Scientist: The target is RPABC2, a subunit shared by RNA polymerases I, II and III, here from a fungus of uncertain classification. Its sequence is MESDSGISSNSSCEEYSEEEFVIVPETEPTKREADNRITSKYMTKYEKAYILGVRATQLSMNAPPMVEIGDLTDAYAIAEKELAEGKIPFILRRKLPDNTYEYWNIKEMIVPE

The starting binder, a helical miniprotein of 69 residues, is GSEEDLEKLELEVPAKFFKRLLKYAKENGGEISEEEIEKAFAKDLKKYGKNKDFKKIYRKFKKIVFKRR

Modelled complex:
């Protein structure tokens, strides 16, 4: 006969979604060990794309620009200008293979084309 | 813990969407098919894709990440 009852097993295997990098606001850096950093000061294209995407979205939601915008109205263009001037108020946190972190201020980094 | 610091500092942005798009780009070696992108992210694109600012941001993001010629 049919006596199926779906018994969900609790807790399946935990998948670590380890983020290679995240953005944190500049207000409270938790670790700043500039002398001990080992990764390149070159921002990867993936980091650039993410930073611009997040910042442009903030600007489109009426975040105040950190640069003079003149007649710019396009949120993405404003974000690009902020990045070029090193005024984006984010810190980039990179996770290293040994599970330690490096914190990079955007203005310290070289932005790829 | 420090998790609440990240949550407080996380901006009200569809950051998860961009992170998934980045992961997809890395897994496919930078080669893209517009059909595959649209299939994989159909729900997100339908949800956010009518916003004019989001459309532009998404297009620029793709250009950087997927290296269209």
């Amino acid at each position: 006969m049919e006596s199926d009852s779906g018994i969900s097993s609790n807790s399946s295997c935990e998948e670590y979604s380890e983020e290679e990098f995240v953005i944190v606001p500049e207000t409270e850096p938790t670790k700043r060990e500039a002398d001990n950093r080992i990764t390149s000061k070159y921002m990867t294209k993936y980091e650039k794309a993410y930073i611009l995407g997040v910042r442009a979205t903030q600007l489109s939601m009426n975040a105040p620009p950190m640069v003079e915008i003149g007649d710019l109205t396009d949120a993405y263009a404003i974000a690009e200008k902020e990045l070029a001037e090193g005024k984006i108020p984010f810190i980039l946190r990179r996770k290293l293979p040994d599970n330690t972190y490096e914190y990079w201020n955007i203005k310290e980094m070289i932005v790829p084309e | 813990g420090s998790e609440e610091d990240l949550e407080k500092l996380e901006l009200e942005v569809p950051a998860k969407f961009f992170k998934r798009l980045l992961k997809y780009a890395k897994e496919n070696g930078g080669e893209i098919s517009e059909e595959e992108i649209e299939k994989a992210f159909a729900k997100d694109l339908k949800k956010y894709g009518k916003n004019k600012d989001f459309k532009k941001i998404y297009r620029k993001f793709k250009k950087i990440v997927f290296k269209r010629r």

Where is the site?

Colleague: Mainly along the target's helix from Lys45 to Met61, with nearby strands and loops. Every structure and binding effect here, however believable, is computed rather than measured. Each design changes the best binder so far, called the parent.

Scientist: Take p.Leu11Phe/p.Asp53Asn/p.Val65Ile. Leu11 touches the target's Gln58 and Phe90, Asp53 its Ser60, and Val65 its Tyr46.

Colleague: That comes out behind in the prediction. Phe11 adds the target's Val54 and Ile65 its Ala49, while Asn53 keeps Ser60. Binder Lys56 packs less against target Asp74, but no single cause stands out.

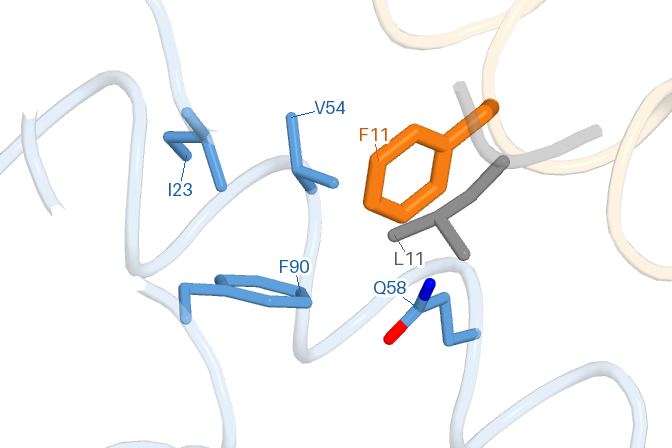
The p.Leu11Phe change near Val54, Gln58 and Phe90, with the old side chain gray, the new one orange and target residues blue. Here and below, any dashes link polar atoms that lie close in one sampled model; the discussion ignores those that don't recur across predictions.

Scientist: And p.Leu9Met/p.Leu22Met/p.Lys60Tyr? Leu9 has no steady contact, Leu22 meets the target's Phe21, Tyr46 and Tyr50, and Lys60 its Tyr76.

Colleague: It is predicted to weaken binding greatly, and no reliable pose emerges. Leucine may fit that aromatic cluster better than flexible methionine, though the other changes could be responsible.

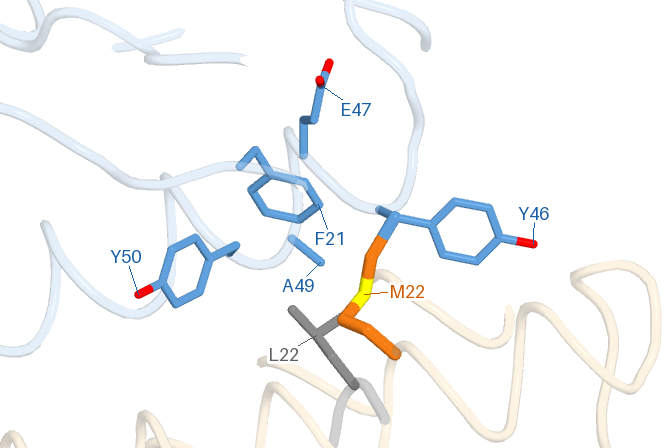
The p.Leu22Met change beside target Phe21, Tyr46 and Tyr50.

Scientist: What about p.Lys19Met? Lys19 lies against the target's Glu19 and Tyr50.

Colleague: This comes out ahead in the prediction and becomes the parent. The pose shifts, and Met19 adds the target's Phe21 to both earlier partners. An uncharged, greasy side chain probably suits those rings better.

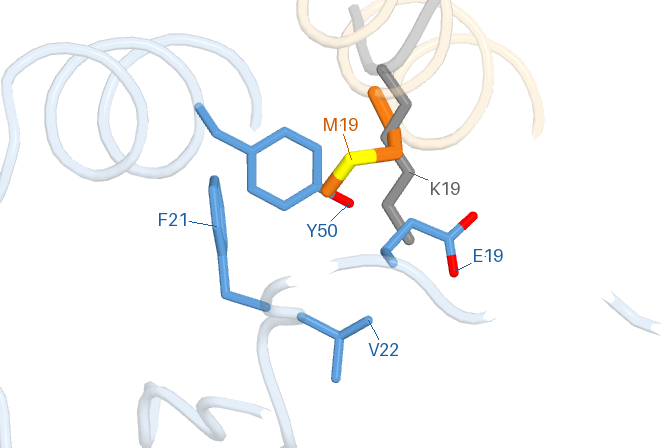
The p.Lys19Met change with target Glu19, Phe21 and Tyr50.

Scientist: Consider p.Gly30Ser/p.Glu31Gly/p.Ile64Ala. The two loop residues lack steady contacts, while Ile64 rests on the target's Lys45 and Ala49.

Colleague: Predicted binding is about level, so the parent stays. Ala64 only grazes those partners, and binder Lys56 loses its salt bridge to target Asp74. A new hydrogen bond from binder Ala15's backbone to target Tyr50 may compensate.

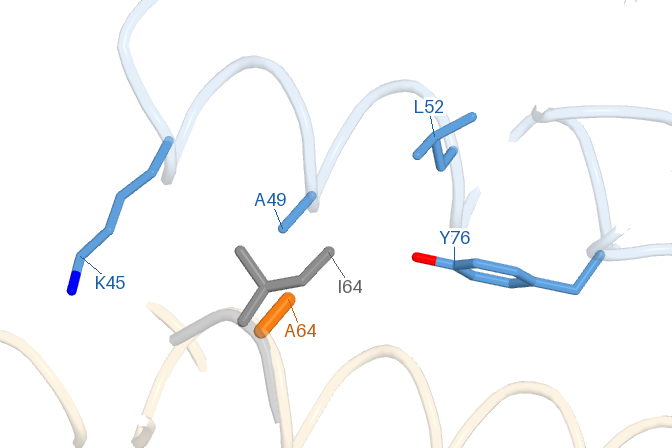
The p.Ile64Ala change near target Lys45 and Ala49.

Scientist: How about p.Lys26Pro/p.Ile57Thr/p.Phe61Tyr? Lys26 pairs with the target's Glu20 and touches its Tyr46. Ile57 covers its Gly53, Ala56 and Tyr76, and Phe61 its Ala49.

Colleague: The design falls far behind in the prediction, without a dependable pose. Proline could disrupt the first helix, and the other changes bring hydroxyls to a largely nonpolar surface.

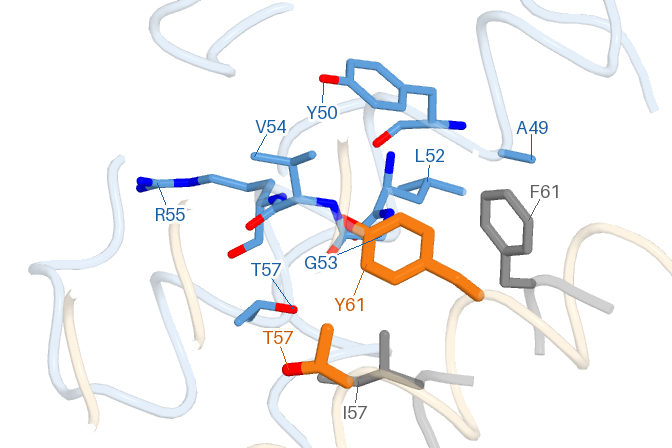
The p.Ile57Thr/p.Phe61Tyr changes laid onto the parent's pose, near target Ala49 and Gly53.

Scientist: Then p.Glu7Lys/p.Leu11Phe/p.Ala15Lys? Glu7 has no steady partner. In this parent, Leu11 just brushes the target's Thr57 and Met61, and Ala15 its Tyr50 and Val54.

Colleague: Together they are predicted to strengthen binding, and all carry forward. In a shifted pose, Phe11 meets the target's Ile23, Pro25, Val54 and Phe90. Lys15 lies along its Ile23, Tyr50 and Val54, hydrogen bonding to Ile23's backbone and, through its own backbone, to Tyr50. Lys7 stays free. Reaching the target's strand probably helps, but Phe11 also appeared in a losing design, so the credit belongs to the set.

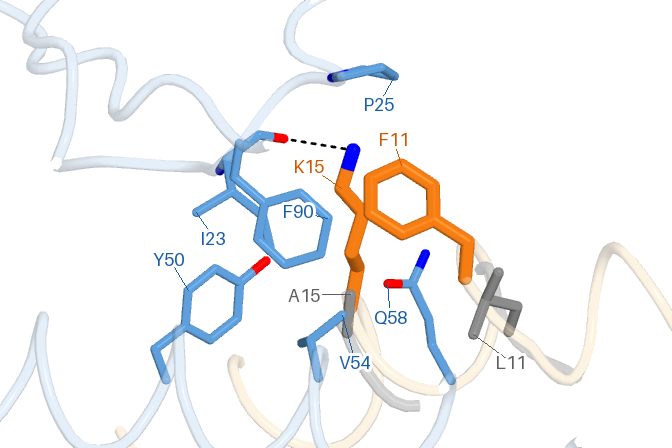
The p.Leu11Phe/p.Ala15Lys changes, with the old binder laid onto the new pose, near target Ile23, Pro25, Tyr50 and Phe90.

Scientist: What of p.Lys16Arg/p.Phe18Met/p.Ala25Gly? Only Phe18 has steady contacts, with the target's Tyr50, Gly53 and Val54.

Colleague: They are predicted to weaken binding sharply. Met18 keeps those partners, but binder Met19 loses target Phe21, and Lys15's backbone bond to the target goes. Methionine may fill the space poorly, and glycine may loosen the helix.

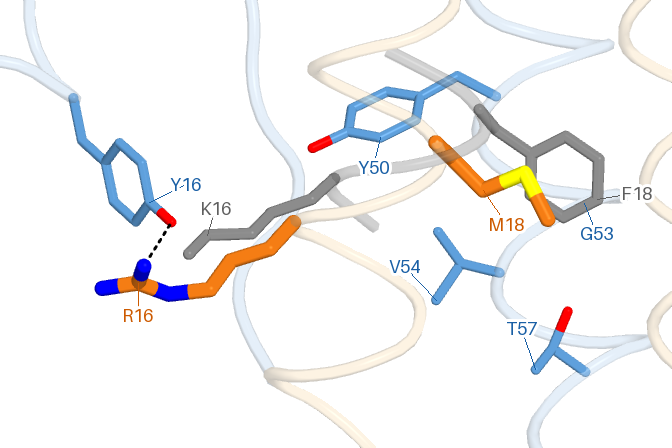
The p.Phe18Met/p.Lys16Arg changes, with target Tyr50, Gly53 and Val54.

Scientist: And p.Phe18Met alone, replacing that ring against the same three target residues?

Colleague: It lands far behind in the prediction, with no trustworthy pose. The target's Gly53 has no side chain, so it likely leaves a flat patch that a ring covers best.

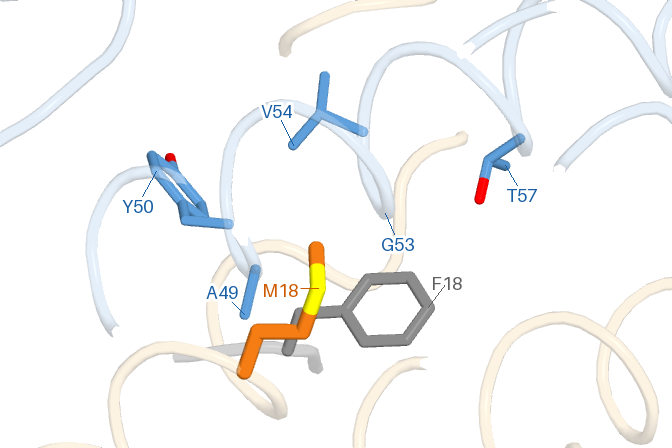
The p.Phe18Met change near target Tyr50, Gly53 and Val54.

Scientist: Take p.Lys15His/p.Lys23Met/p.Asp53Glu. Lys15 bonds to the target's Ile23 and Tyr50, Lys23 forms a salt bridge with its Glu19, and Asp53 touches its Ser60.

Colleague: The prediction puts this far behind. The pose moves, and His15 bonds to target Tyr50 but not to Ile23's backbone. Met23 forfeits the salt bridge, and Glu53 sits near the like-charged target Asp74. Each could contribute.

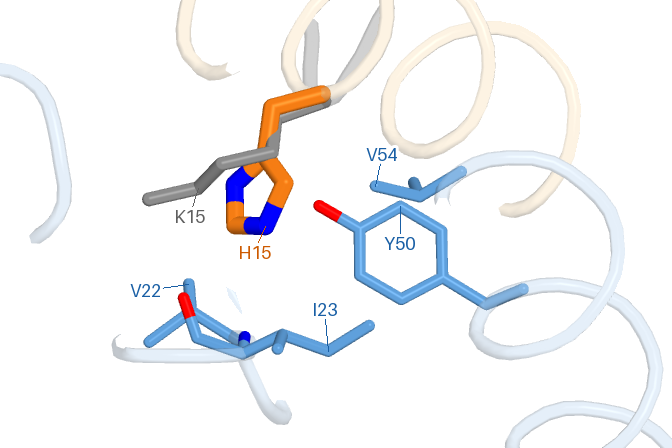
The p.Lys15His change beside target Ile23, Tyr50 and Val54.

Scientist: What about p.Phe11Trp/p.Lys26Asp/p.Tyr48Phe? Phe11 nestles by the target's Ile23, Pro25, Val54 and Phe90. Lys26 pairs with its Glu20, and Tyr48 touches its Thr57.

Colleague: These are predicted to weaken binding severely, and the pose is uncertain. Tryptophan may be too bulky, and Asp26 would put a negative charge near target Glu20.

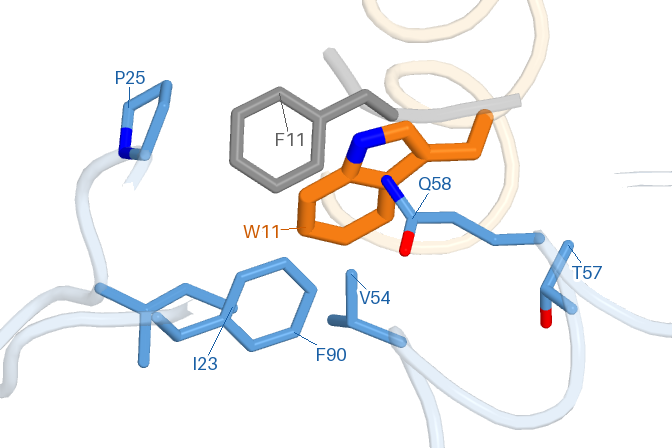
The p.Phe11Trp change laid onto the parent's pose, near target Ile23, Pro25 and Phe90.

Scientist: And p.Phe18Met/p.Phe54Ile? Phe18 covers the target's Tyr50, Gly53 and Val54, and Phe54, in the third helix, touches its Thr57.

Colleague: That comes out far behind in the prediction. Met18 retains its partners, while Ile54 hardly reaches target Thr57. Methionine at 18 is the likely culprit, given its result alone.

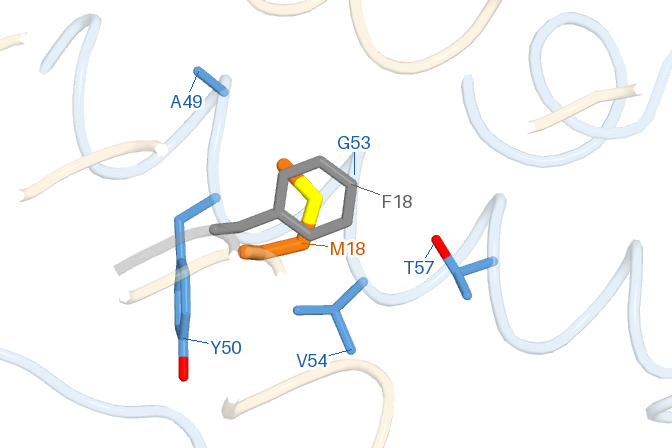
The p.Phe18Met change with target Tyr50, Gly53 and Val54.

Scientist: How about p.Lys16Arg/p.Phe54Ile? Lys16 has no steady contact, and Phe54 sits on target Thr57.

Colleague: This pair is predicted to strengthen binding and gives the new parent. Arg16 stays free and Ile54 only skims the target, yet binder Phe41 and Ile57 now reach target Thr57, and binder Ile64 reaches target Lys48. A few contacts go, including Ile57's with target Tyr76. The smaller side chain may let its neighbors settle closer, though neither change is isolated.

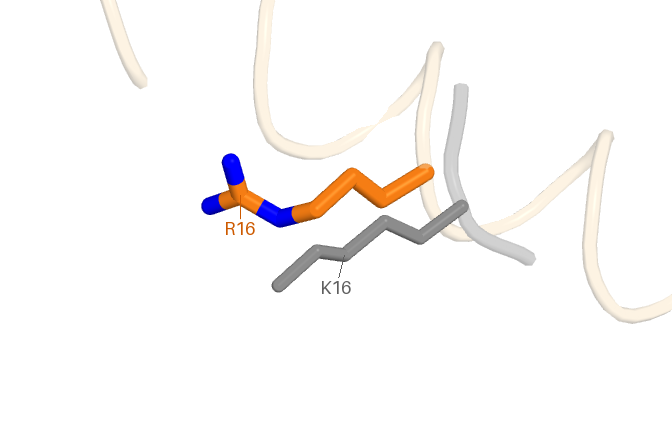
The p.Lys16Arg change, with no target residue close enough to draw.

Scientist: Consider p.Leu9Arg/p.Gly30Ser. Leu9 grazes target Met61, and Gly30 has no steady partner.

Colleague: They trail far behind in the prediction. Neither new residue holds the target, binder Phe41 and Ile57 leave target Thr57, and binder Asn51 loses its hydrogen bond to target Ser60. The changed residues' own contacts don't explain this.

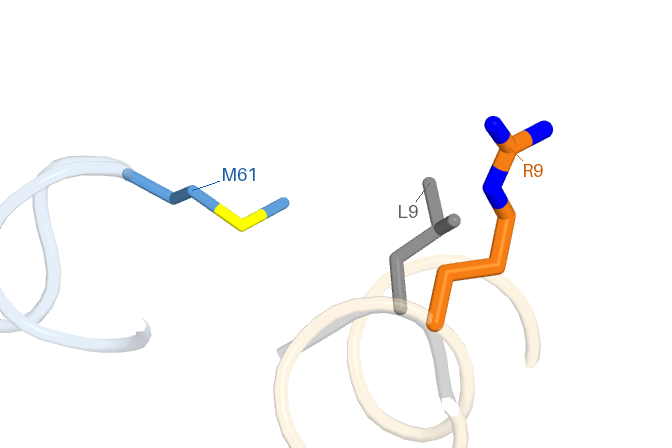
The p.Leu9Arg change near target Met61.

Scientist: What about p.Ile64Ala by itself? Ile64 now rests on the target's Lys45, Lys48 and Ala49.

Colleague: Here it is predicted to weaken binding greatly. Ala64 scarcely touches target Lys45 and Ala49, and the salt bridge to target Asp74 goes. Isoleucine probably anchors this end, but alanine was tolerated in an earlier parent alongside loop changes, so context seems to matter.

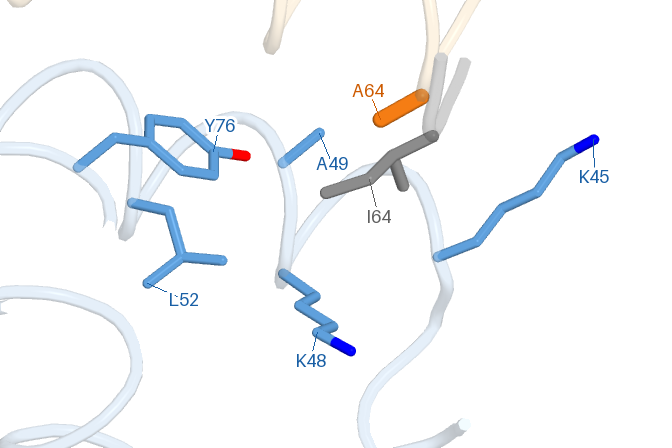
The p.Ile64Ala change beside target Lys45, Lys48 and Ala49.

Scientist: Then p.Met19Ser/p.Phe41Met/p.Val65Ala? Met19 meets the target's Glu19, Phe21 and Tyr50, and Phe41 its Thr57 and Met61. Val65's backbone bonds to its Lys45.

Colleague: The design comes out a long way behind in the prediction. Ser19 and Ala65 make only glancing contacts, and Met41 none that lasts. Shrinking all three probably sacrifices too much nonpolar packing.

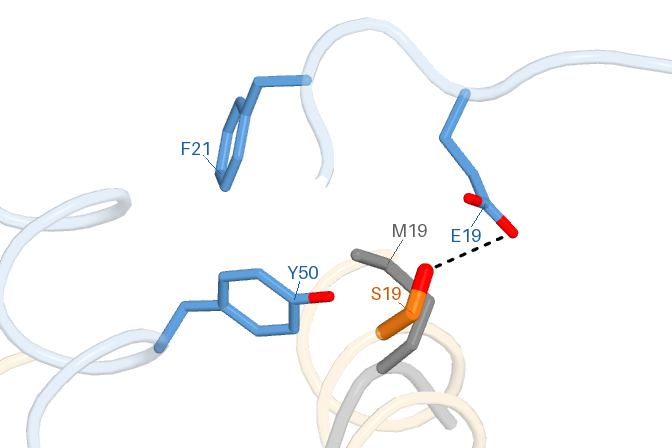
The p.Met19Ser change with target Glu19, Phe21 and Tyr50.

Scientist: And p.Asp53Lys? Asp53 lies against target Ser60.

Colleague: It is predicted to weaken binding markedly. Lys53 barely reaches that serine, and binder Asn51's hydrogen bond to it disappears. Asparagine and glutamate here also belonged to losing designs, though among other changes, so being both short and acidic may matter.

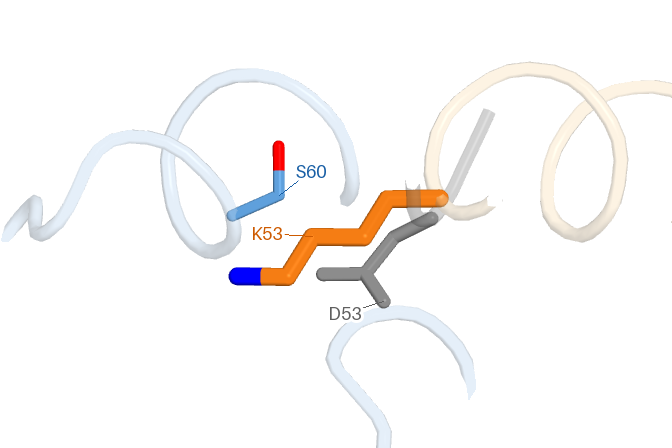
The p.Asp53Lys change beside target Ser60.

Scientist: Take p.Pro14Trp/p.Ile57Leu/p.Phe61Tyr. Pro14 touches the target's Val54 and Thr57, Ile57 its Gly53, Ala56 and Thr57, and Phe61 its Ala49.

Colleague: That ends up far behind in the prediction, with no convincing pose. All three sit against the target's helix, where added bulk or a different shape may prevent a close fit.

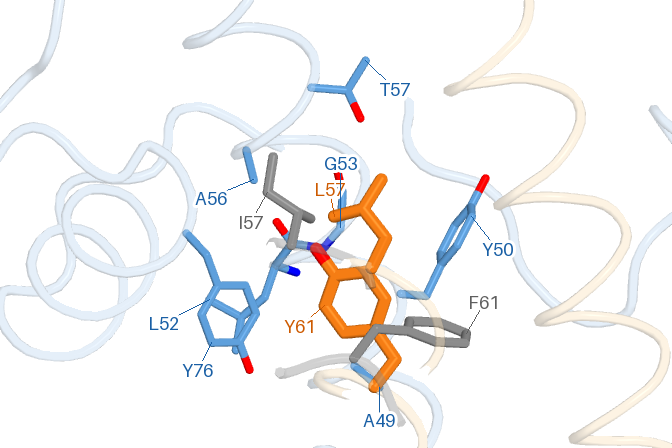
The p.Phe61Tyr/p.Ile57Leu changes near target Ala49, Gly53, Ala56 and Thr57.

Scientist: What of p.Leu9Arg/p.Pro14Thr/p.Ala25Gly? Leu9 brushes the target's Met61, Pro14 rests on its Val54 and Thr57, and Ala25 has no steady contact.

Colleague: These are predicted to weaken binding heavily, leaving the pose unresolved. Proline may shape the first helix to fit, but both other changes appear in other losing designs, so the cause is unclear.

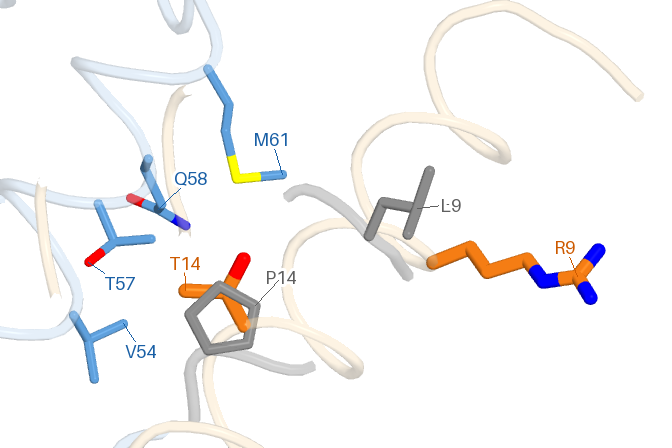
The p.Pro14Thr/p.Leu9Arg changes laid onto the parent's pose, near target Val54, Thr57 and Met61.

Scientist: Which design is best overall?

Colleague: The one carrying p.Glu7Lys/p.Leu11Phe/p.Ala15Lys/p.Lys16Arg/p.Lys19Met/p.Phe54Ile. It comes out far ahead of the start in the prediction, with a confidently modelled interface. Its sequence is GSEEDLKKLEFEVPKRFFMRLLKYAKENGGEISEEEIEKAFAKDLKKYGKNKDIKKIYRKFKKIVFKRR

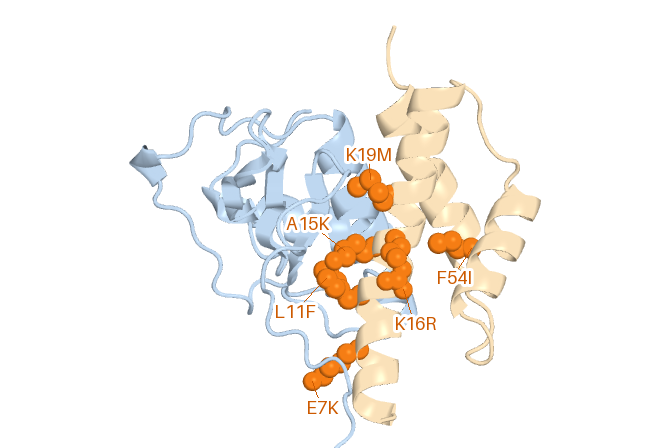
The final complex, with the target pale blue, the binder pale orange and side chains that differ from the start as orange spheres.

Scientist: So what does this target want from a binder?

Colleague: The predictions favor close nonpolar packing along its helix and adjoining strand. Single changes give the clearest support: a ring at binder position 18 over target Gly53, methionine at 19 against target Phe21 and Tyr50, aspartate at 53 by target Ser60 and, in the best design, isoleucine at 64.

Grouped changes suggest keeping the binder's Phe11, Pro14, Leu22, Phe41, Ile57 and Phe61 as packing residues, and its Lys15 to reach the backbone of target Ile23. At the edges, binder Lys26 and Lys56 pair with target Glu20 and Asp74.

The predictions argue against shrinking the main packing residues and, more tentatively, against tryptophan at 11 or 14, hydroxyls at 57 or 61, new helix breakers, and acids reaching toward the target's acidic loops.